Designing a minibinder against ADP-ribosylation factor-like protein 6

ADP-ribosylation factor-like protein 6 is a small GTPase involved in protein traffic to cilia. The site considered here combines strands near its N-terminus and at the centre of the fold with neighbouring loops and a helical stretch.

Target sequence: FCIKFKCAYRQLKKKEARILCVGLDNSGKSTIINQLKPVRSRNVEVVPTVGFCVEQFNAGALSFTVFDMSGQGRYRSLWEHYYNSCDAIIFVVDSTDRIRMTVAKEELNQLLRHKQIVQKRSLPFLFFSNKSDLRQSVSAVKCAQLMGLDAGRPWHICPCNALTGEGLNEGLGWLSDQIITLKSK

Starting binder, 89 residues: SPATERAIARVIAKLRAAIADARRKLAAKGGDDVVVDVTFPLNEKGLTDADMSRVFAQFSGDELHMIMTLIGTAELEEVEDPDADEENQ

The predicted pose of the binder on its target:
Amino acid sequence: FCIKFKCAYRQLKKKEARILCVGLDNSGKSTIINQLKPVRSRNVEVVPTVGFCVEQFNAGALSFTVFDMSGQGRYRSLWEHYYNSCDAIIFVVDSTDRIRMTVAKEELNQLLRHKQIVQKRSLPFLFFSNKSDLRQSVSAVKCAQLMGLDAGRPWHICPCNALTGEGLNEGLGWLSDQIITLKSK
Amino acid sequence: SPATERAIARVIAKLRAAIADARRKLAAKGGDDVVVDVTFPLNEKGLTDADMSRVFAQFSGDELHMIMTLIGTAELEEVEDPDADEENQ
């Protein structure tokens, strides 16, 4: 028993940025990814057939391929084999939920201890501290402390609102600069 | 088990065929978007997470990138039973 799929592959004309986007369910991850696209390219979310989605869009000098990594165990081994080939990680955190932030920290630590990630000391991590507009939110500085971010690799944290897009362009700008620098070497 | 090894080989072959088909279509189109028909063994029984790790270990980083992109863009078509003339796998 097999299921047939129709898949699309876009040949990119600009230098490609290969991004894994990670975060717990309900962190706002999918909304952020949609908001990073140009307004014209924003669409109703595509229903994934195998447990994760990909979004491709141009921004500045780069063509972004962003994999929205849902927590489906079947394909975790696929994305773990892919760590060595990605150019950056976006990690989305709900700044209002300290309990889930503890779970998010454990997920981050498991990622950081993976051998392919340990070997890539220059791999940039962009953190979006989502829902920063809500009264219960913690500051980006406090969020970085709670997540235990270390100085061993490039990282940046941006407070953001996924619904309005506030903070997202600043984060994408930092990430683009990191990727362009790495690819010029 | 022999059934597990045959299932692993089948998955590898299907992924390699999808990669080859995508590459042929990209070469013919000169840089335009291409559509690739892919049969994924989503319900392949008997394969553990360790077995799937063995599958993915057989591919280069660029091949894995193409696999990720194909899977992430996959849309379910109207399904014909692809096993109508074959025994169920």

The binder lays its two strands along the target's N-terminal strand, while its second and third helices meet a largely hydrophobic surface that includes target Phe67, Leu78, Trp79 and Tyr82. Nothing here was measured: all structures and outcomes come from a predictive model. Every change is made in the binder, and each variant is built from and compared with the current lead, initially the starting design.

Variant 1. It seems that the variant with arginine in place of Leu42, threonine in place of Ser53, leucine in place of Glu75 and methionine in place of Glu77 has lower predicted affinity than the current lead. On the first strand, Arg42 gives up leucine's contacts with target Phe5, Val50 and Arg74, and lies against Phe1, Cys2 and Ile3 instead. Thr53 loses serine's hydrogen bonds to target His81, and Met77 cannot keep the salt bridge to target Lys6. Leu75 retains its backbone bond. Any of these losses could contribute, and the changes are dropped.

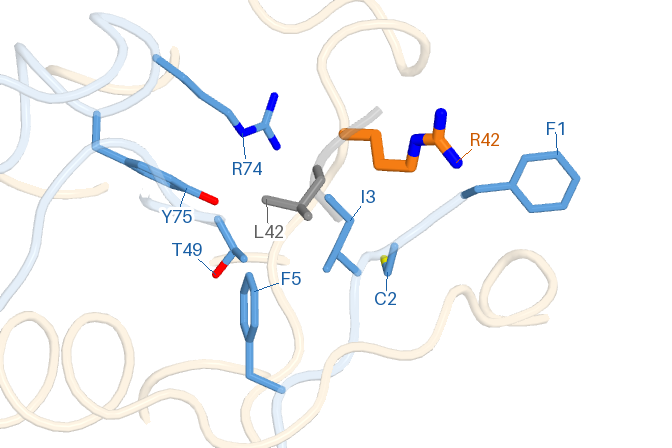
Arginine in place of Leu42 near target Phe1, Ile3, Phe5 and Arg74, with the old side chain gray, the new one orange and target residues blue. Here and below, any dashes link polar atoms that lie close in one sampled model; the text goes by what most predictions agree on, which may be fewer bonds.

Variant 2. As far as binding the target goes, isoleucine in place of Val34 together with phenylalanine in place of Glu75 is predicted to be neutral. Ile34 still touches target Tyr9 but loses its backbone hydrogen bond to it. Phe75, on the second strand, keeps its backbone bond to target Lys6 and adds side-chain contact, while binder Leu42 slips from target Phe5 and Val50. Gains and losses may cancel, and the lead stays.

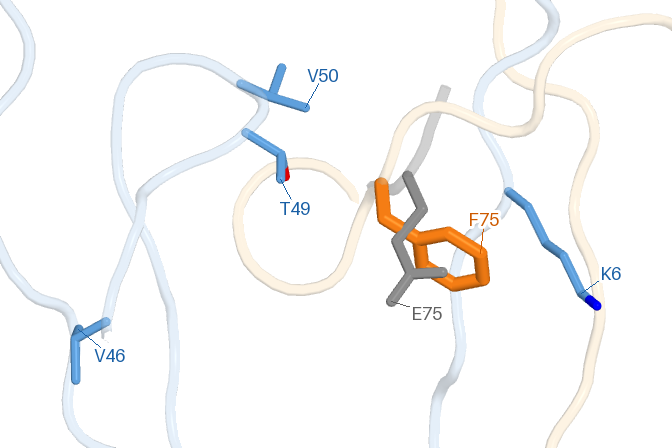
Phenylalanine in place of Glu75, with target Lys6, Val46, Thr49 and Val50.

Variant 3. With serine in place of Thr73, the predicted affinity stays about where it was. At the end of the third helix, threonine hydrogen-bonds to the backbone of target Ala8 and rests against Val54, whereas the smaller serine only grazes them. These contacts appear dispensable, and the change is not adopted here.

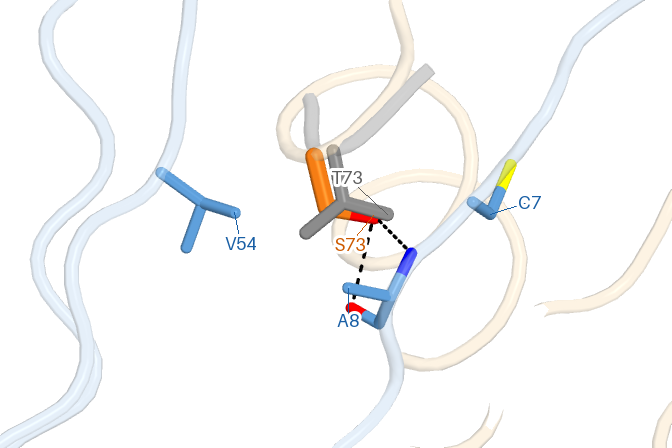
Serine in place of Thr73, beside target Cys7, Ala8 and Val54.

Variant 4. For threonine in place of Pro41, the predicted verdict is an improved binder. Proline makes no steady target contact, whereas threonine lies against target Lys4. The strand pairing also shifts: binder Val34 now bonds to target Gln11 rather than Tyr9, and binder Val36 takes over Tyr9. Proline lacks a backbone NH and distorts sheets, while threonine suits them, which plausibly lets the first strand settle into a better register. This variant becomes the current lead.

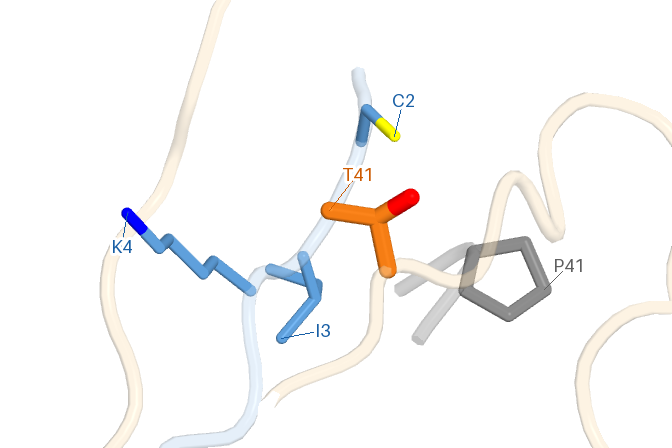
Threonine in place of Pro41 near target Cys2, Ile3 and Lys4, with the old binder laid onto the new pose.

Variant 5. The variant with glutamate in place of Ile67 and aspartate in place of Glu80 is predicted to bind far less strongly than the current lead. The model cannot place it reliably, so only the old contacts offer clues. Ile67, in the third helix, rests on target Leu78, while Glu80 is a loop residue that merely brushes target Cys2. A charge against a hydrophobic surface is the likelier cause, although the changes are not tested separately. Neither is kept.

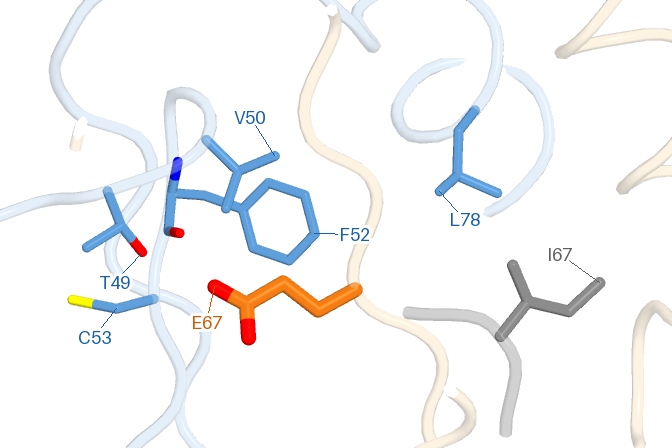
Glutamate in place of Ile67 near target Val50, Phe52 and Leu78, with the variant laid onto the earlier design's pose.

Variant 6. Taken together, valine in place of Leu47, isoleucine in place of Thr69, serine in place of Thr73 and valine in place of Leu76 are predicted to benefit binding. In the third helix, Ile69 extends threonine's contact with target Tyr9 to Thr65 and Phe67, a surface suited to a nonpolar side chain. Ser73 hydrogen-bonds to the backbone of target Ala8. Val76 keeps target Ile3 and Phe5 and also reaches the target's Val47, while the binder's own Val47 only skims target Arg74. Better hydrophobic packing is a reasonable explanation, but no single change can be credited. All four enter the lead.

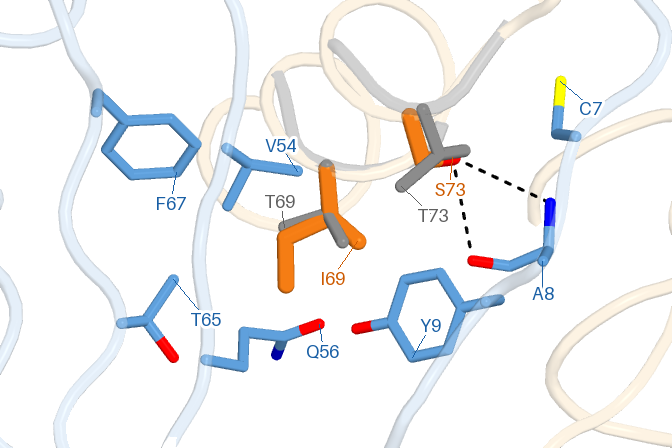
Isoleucine in place of Thr69 and serine in place of Thr73, with target Ala8, Tyr9, Val54, Thr65 and Phe67.

Variant 7. With methionine in place of Ile71, the computed affinity is essentially unchanged. Isoleucine sits among target Phe5, Val50, Phe52 and Tyr75, and methionine keeps only Phe5 and Tyr75. This third-helix position seems to tolerate another hydrophobic, helix-compatible residue. The lead retains isoleucine.

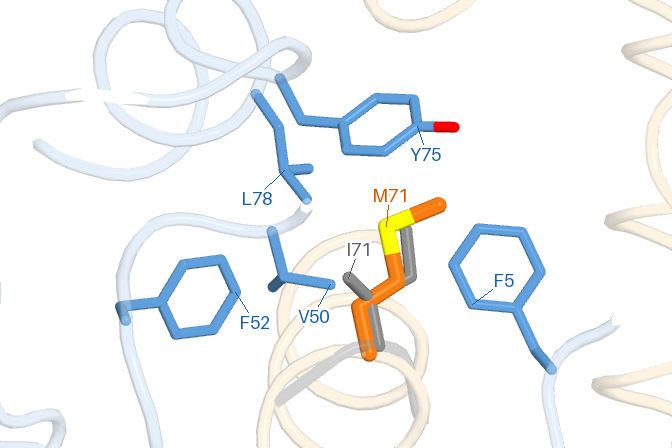
Methionine in place of Ile71, among target Phe5, Val50, Phe52 and Tyr75.

Variant 8. For tryptophan in place of Thr41, Met68 and Gly72, with glutamine in place of Val47, the predicted verdict is a severely impaired binder. No dependable complex emerges. In the lead, Met68 nestles among target Phe52, Phe67, Leu78, Trp79 and Tyr82, and Gly72 comes close enough to target Val54 for a backbone hydrogen bond. A large, rigid ring at either position probably does not fit, though the changes at 41 and 47 may also matter. All are discarded.

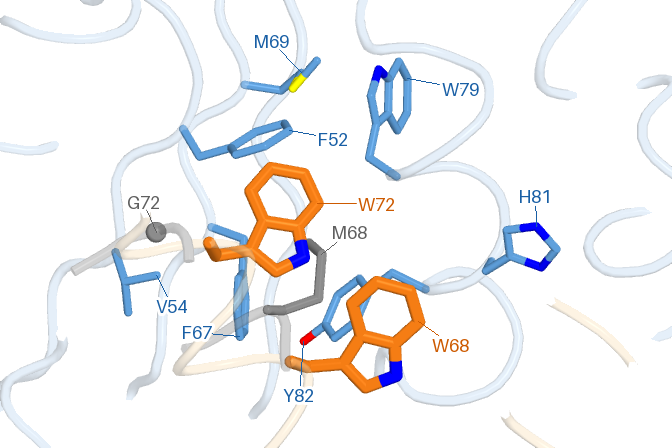
Tryptophan in place of Met68 and Gly72, with target Phe52, Val54, Phe67, Trp79 and Tyr82.

Variant 9. It seems that the variant with glycine in place of Asp33, serine in place of Asp37, aspartate in place of His65 and isoleucine in place of Glu78 has weaker predicted binding than the current lead. His65, in the third helix, hydrogen-bonds to target Glu16 and Tyr82 and touches Arg18, Thr65 and Phe67. Aspartate trades this network for a salt bridge to target Arg18 and a hydrogen bond to His81. Gly33 gains a backbone bond to target Gln11 but loses aspartate's bonds to Lys13 and Asn58. Contacts at 37 and 78 change little. The new bonds apparently do not repay the losses, and the lead stays.

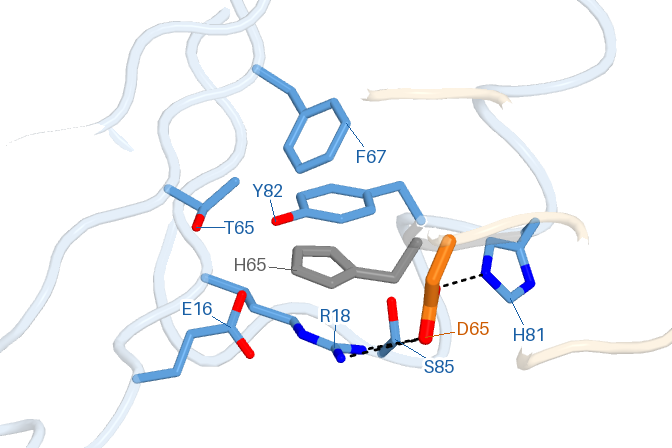
Aspartate in place of His65, with target Glu16, Arg18, His81 and Tyr82.

Variant 10. As far as binding goes, proline in place of Ile71 is predicted to be highly detrimental. The model finds no trustworthy arrangement of the two proteins. Since methionine is tolerated here despite losing some of isoleucine's contacts, the cause probably lies in the backbone: proline is likely to disturb the helix that presents this residue to target Phe5 and Tyr75. It is rejected.

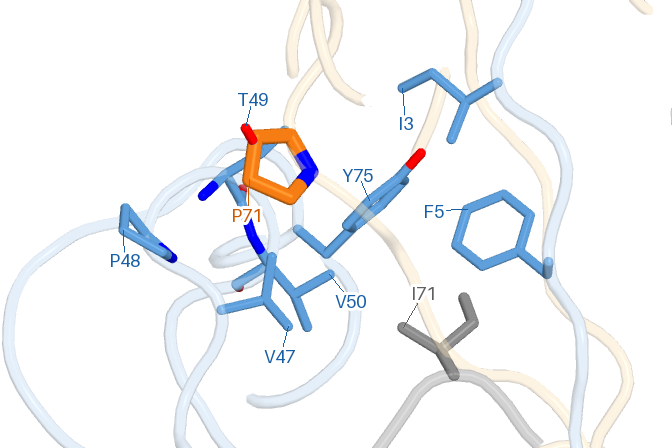
Proline in place of Ile71 near target Phe5, Val50 and Tyr75, with the variant laid onto the earlier design's pose.

Variant 11. With glutamate in place of Val35 and leucine in place of Glu44, the predicted affinity rises. On the first strand, Glu35 keeps valine's contacts with target Ala8 and Arg10 and adds a salt bridge to the arginine. In the following loop, Leu44 surrenders a salt bridge to target Arg74 and a hydrogen bond to Tyr75, but settles against Phe1, Ile3 and Arg74 and forms a backbone bond to Phe1. The gain may come from the new charge pair, the extended strand pairing or both. The two changes join the lead.

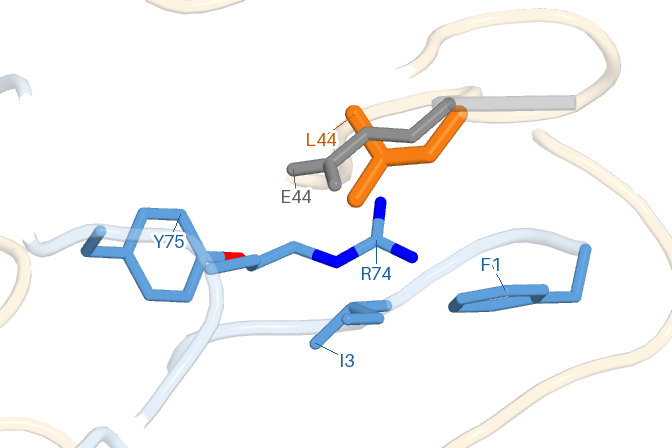
Leucine in place of Glu44, with target Phe1, Ile3, Arg74 and Tyr75.

Variant 12. For leucine in place of Asp33, tyrosine in place of Val34 and Ile69, and glutamine in place of Gly61, the predicted verdict is a greatly impaired binder. Leu33 loses the hydrogen bonds to target Lys13 and Asn58, while Tyr34 keeps its backbone bond and Gln61 reaches target Asn84 and Ser85. Tyr69 leaves target Phe67, spreads across Ala8, Arg10 and Val54, and hydrogen-bonds to Gln56. The contacts alone do not explain so large a fall, although crowding by Tyr69 is possible. The lead stays.

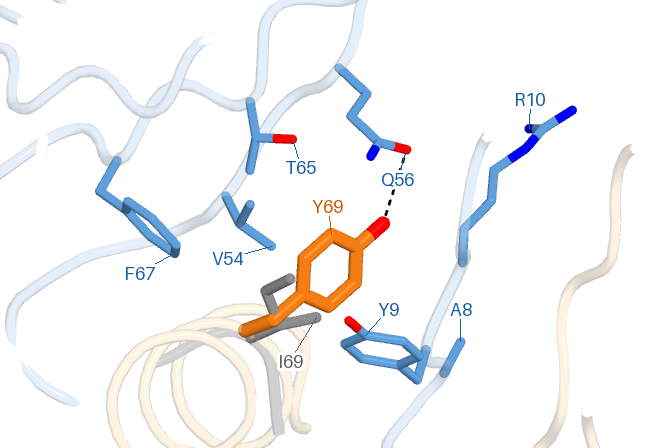
Tyrosine in place of Ile69, with target Tyr9, Val54, Gln56 and Phe67.

Variant 13. The variant with valine in place of Ala74 is predicted to bind less strongly than the current lead. Alanine, at the start of the second strand, fits against target Phe5 and Cys7. Valine loses both and makes only glancing contact with target Lys6, Val44 and Glu45. The space seems too tight for a branched side chain, so alanine remains.

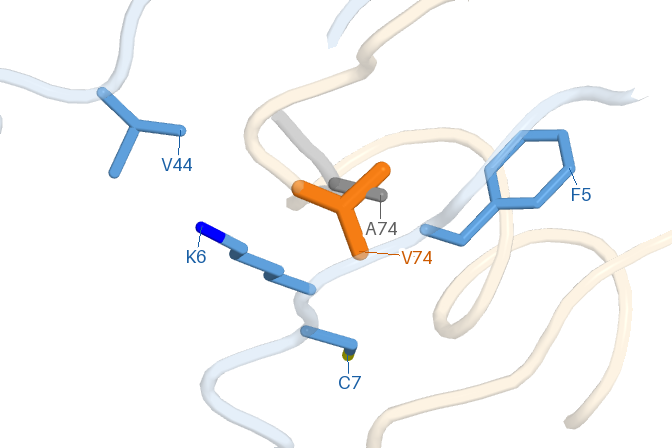
Valine in place of Ala74, with target Phe5, Lys6, Cys7 and Val44.

Variant 14. Methionine in place of Phe40, combined with threonine in place of Val79, is predicted to be detrimental to binding. Both strand residues keep their backbone bonds, and Met40 still touches target Phe5, but Thr79 loses valine's side-chain contact with target Cys2. The contacts reveal little more, and the loss of aromatic packing against Phe5 may contribute. Neither change is kept.

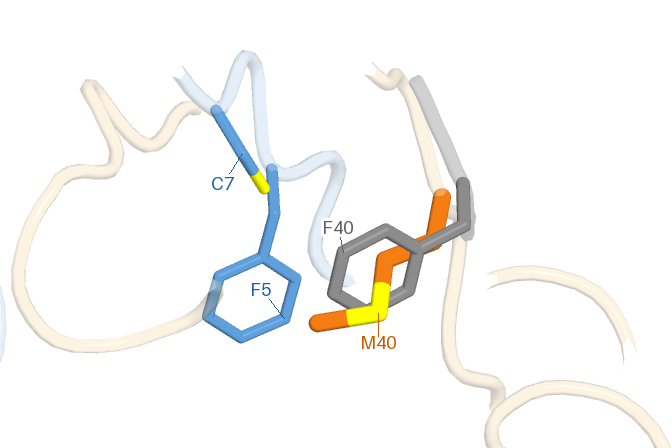
Methionine in place of Phe40, beside target Phe5 and Cys7.

Variant 15. With aspartate in place of Glu35, glycine in place of Val38, alanine in place of Ser73 and isoleucine in place of Ala74, the predicted affinity falls sharply. Asp35 keeps the salt bridge to target Arg10 but loses Ala8. Gly38 keeps its backbone bond to target Cys7, though glycine generally destabilizes strands. Ile74 moves toward target Lys6 and Ala8, and Ala73 takes over Phe5 and Cys7. This displacement agrees with the limited room inferred from valine at 74, but the other changes may share responsibility. None is adopted.

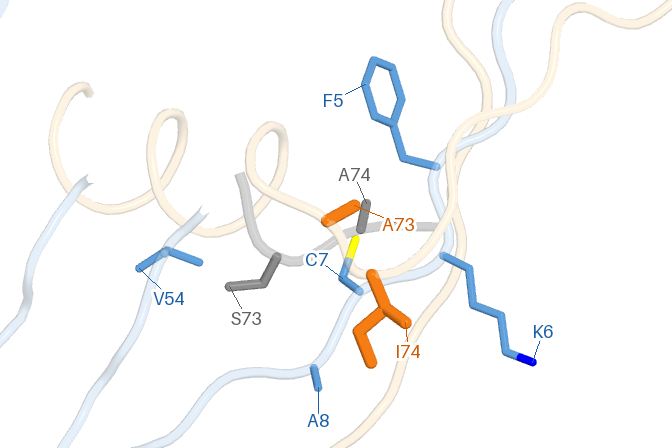
Isoleucine in place of Ala74 and alanine in place of Ser73, with target Phe5, Lys6, Cys7 and Ala8.

The best design overall is variant 11, which carries Glu35, Thr41, Leu44, Val47, Ile69, Ser73 and Val76. Its interface is confidently modelled, and it is predicted to bind far better than the starting design.

Final sequence: SPATERAIARVIAKLRAAIADARRKLAAKGGDDVEVDVTFTLNLKGVTDADMSRVFAQFSGDELHMIMILIGSAEVEEVEDPDADEENQ

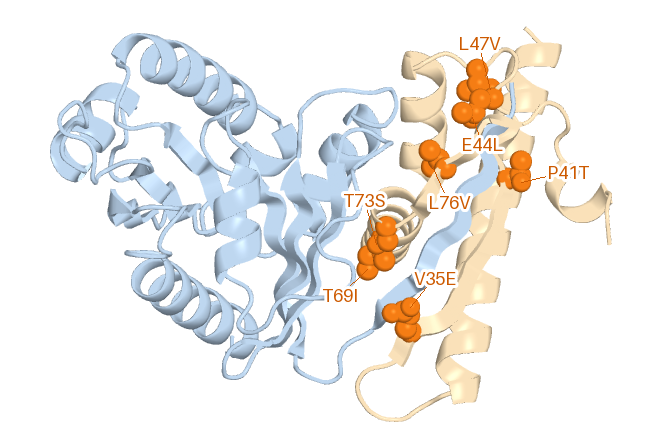
The whole final complex, with the target pale blue, the binder pale orange and side chains that differ from the start shown as orange spheres.

For this target, the predictions favor continuous backbone pairing along its N-terminal strand, from Phe1 to Gln11. The binder's first strand does best with a sheet-forming residue at 41, such as threonine rather than proline. Results from combined changes also support an acid at 35 facing target Arg10, and hydrophobic residues at 40, 42 and 44 against target Phe1, Ile3 and Phe5.

In the third helix, the predictions favor moderately sized nonpolar side chains: Ile67 on target Leu78, Met68 in the aromatic pocket, Ile69 beside target Tyr9 and Phe67, and isoleucine or methionine at 71. Binder Gly72 and Ala74 appear best kept small, while 73 accepts serine or threonine. His65 and Asp33 supply hydrogen bonds that seem worth preserving. The changes to avoid are proline at 71, branching at 74 and, on less direct evidence, charge at 67, glycine at 38 and bulky rings at 68, 69 or 72.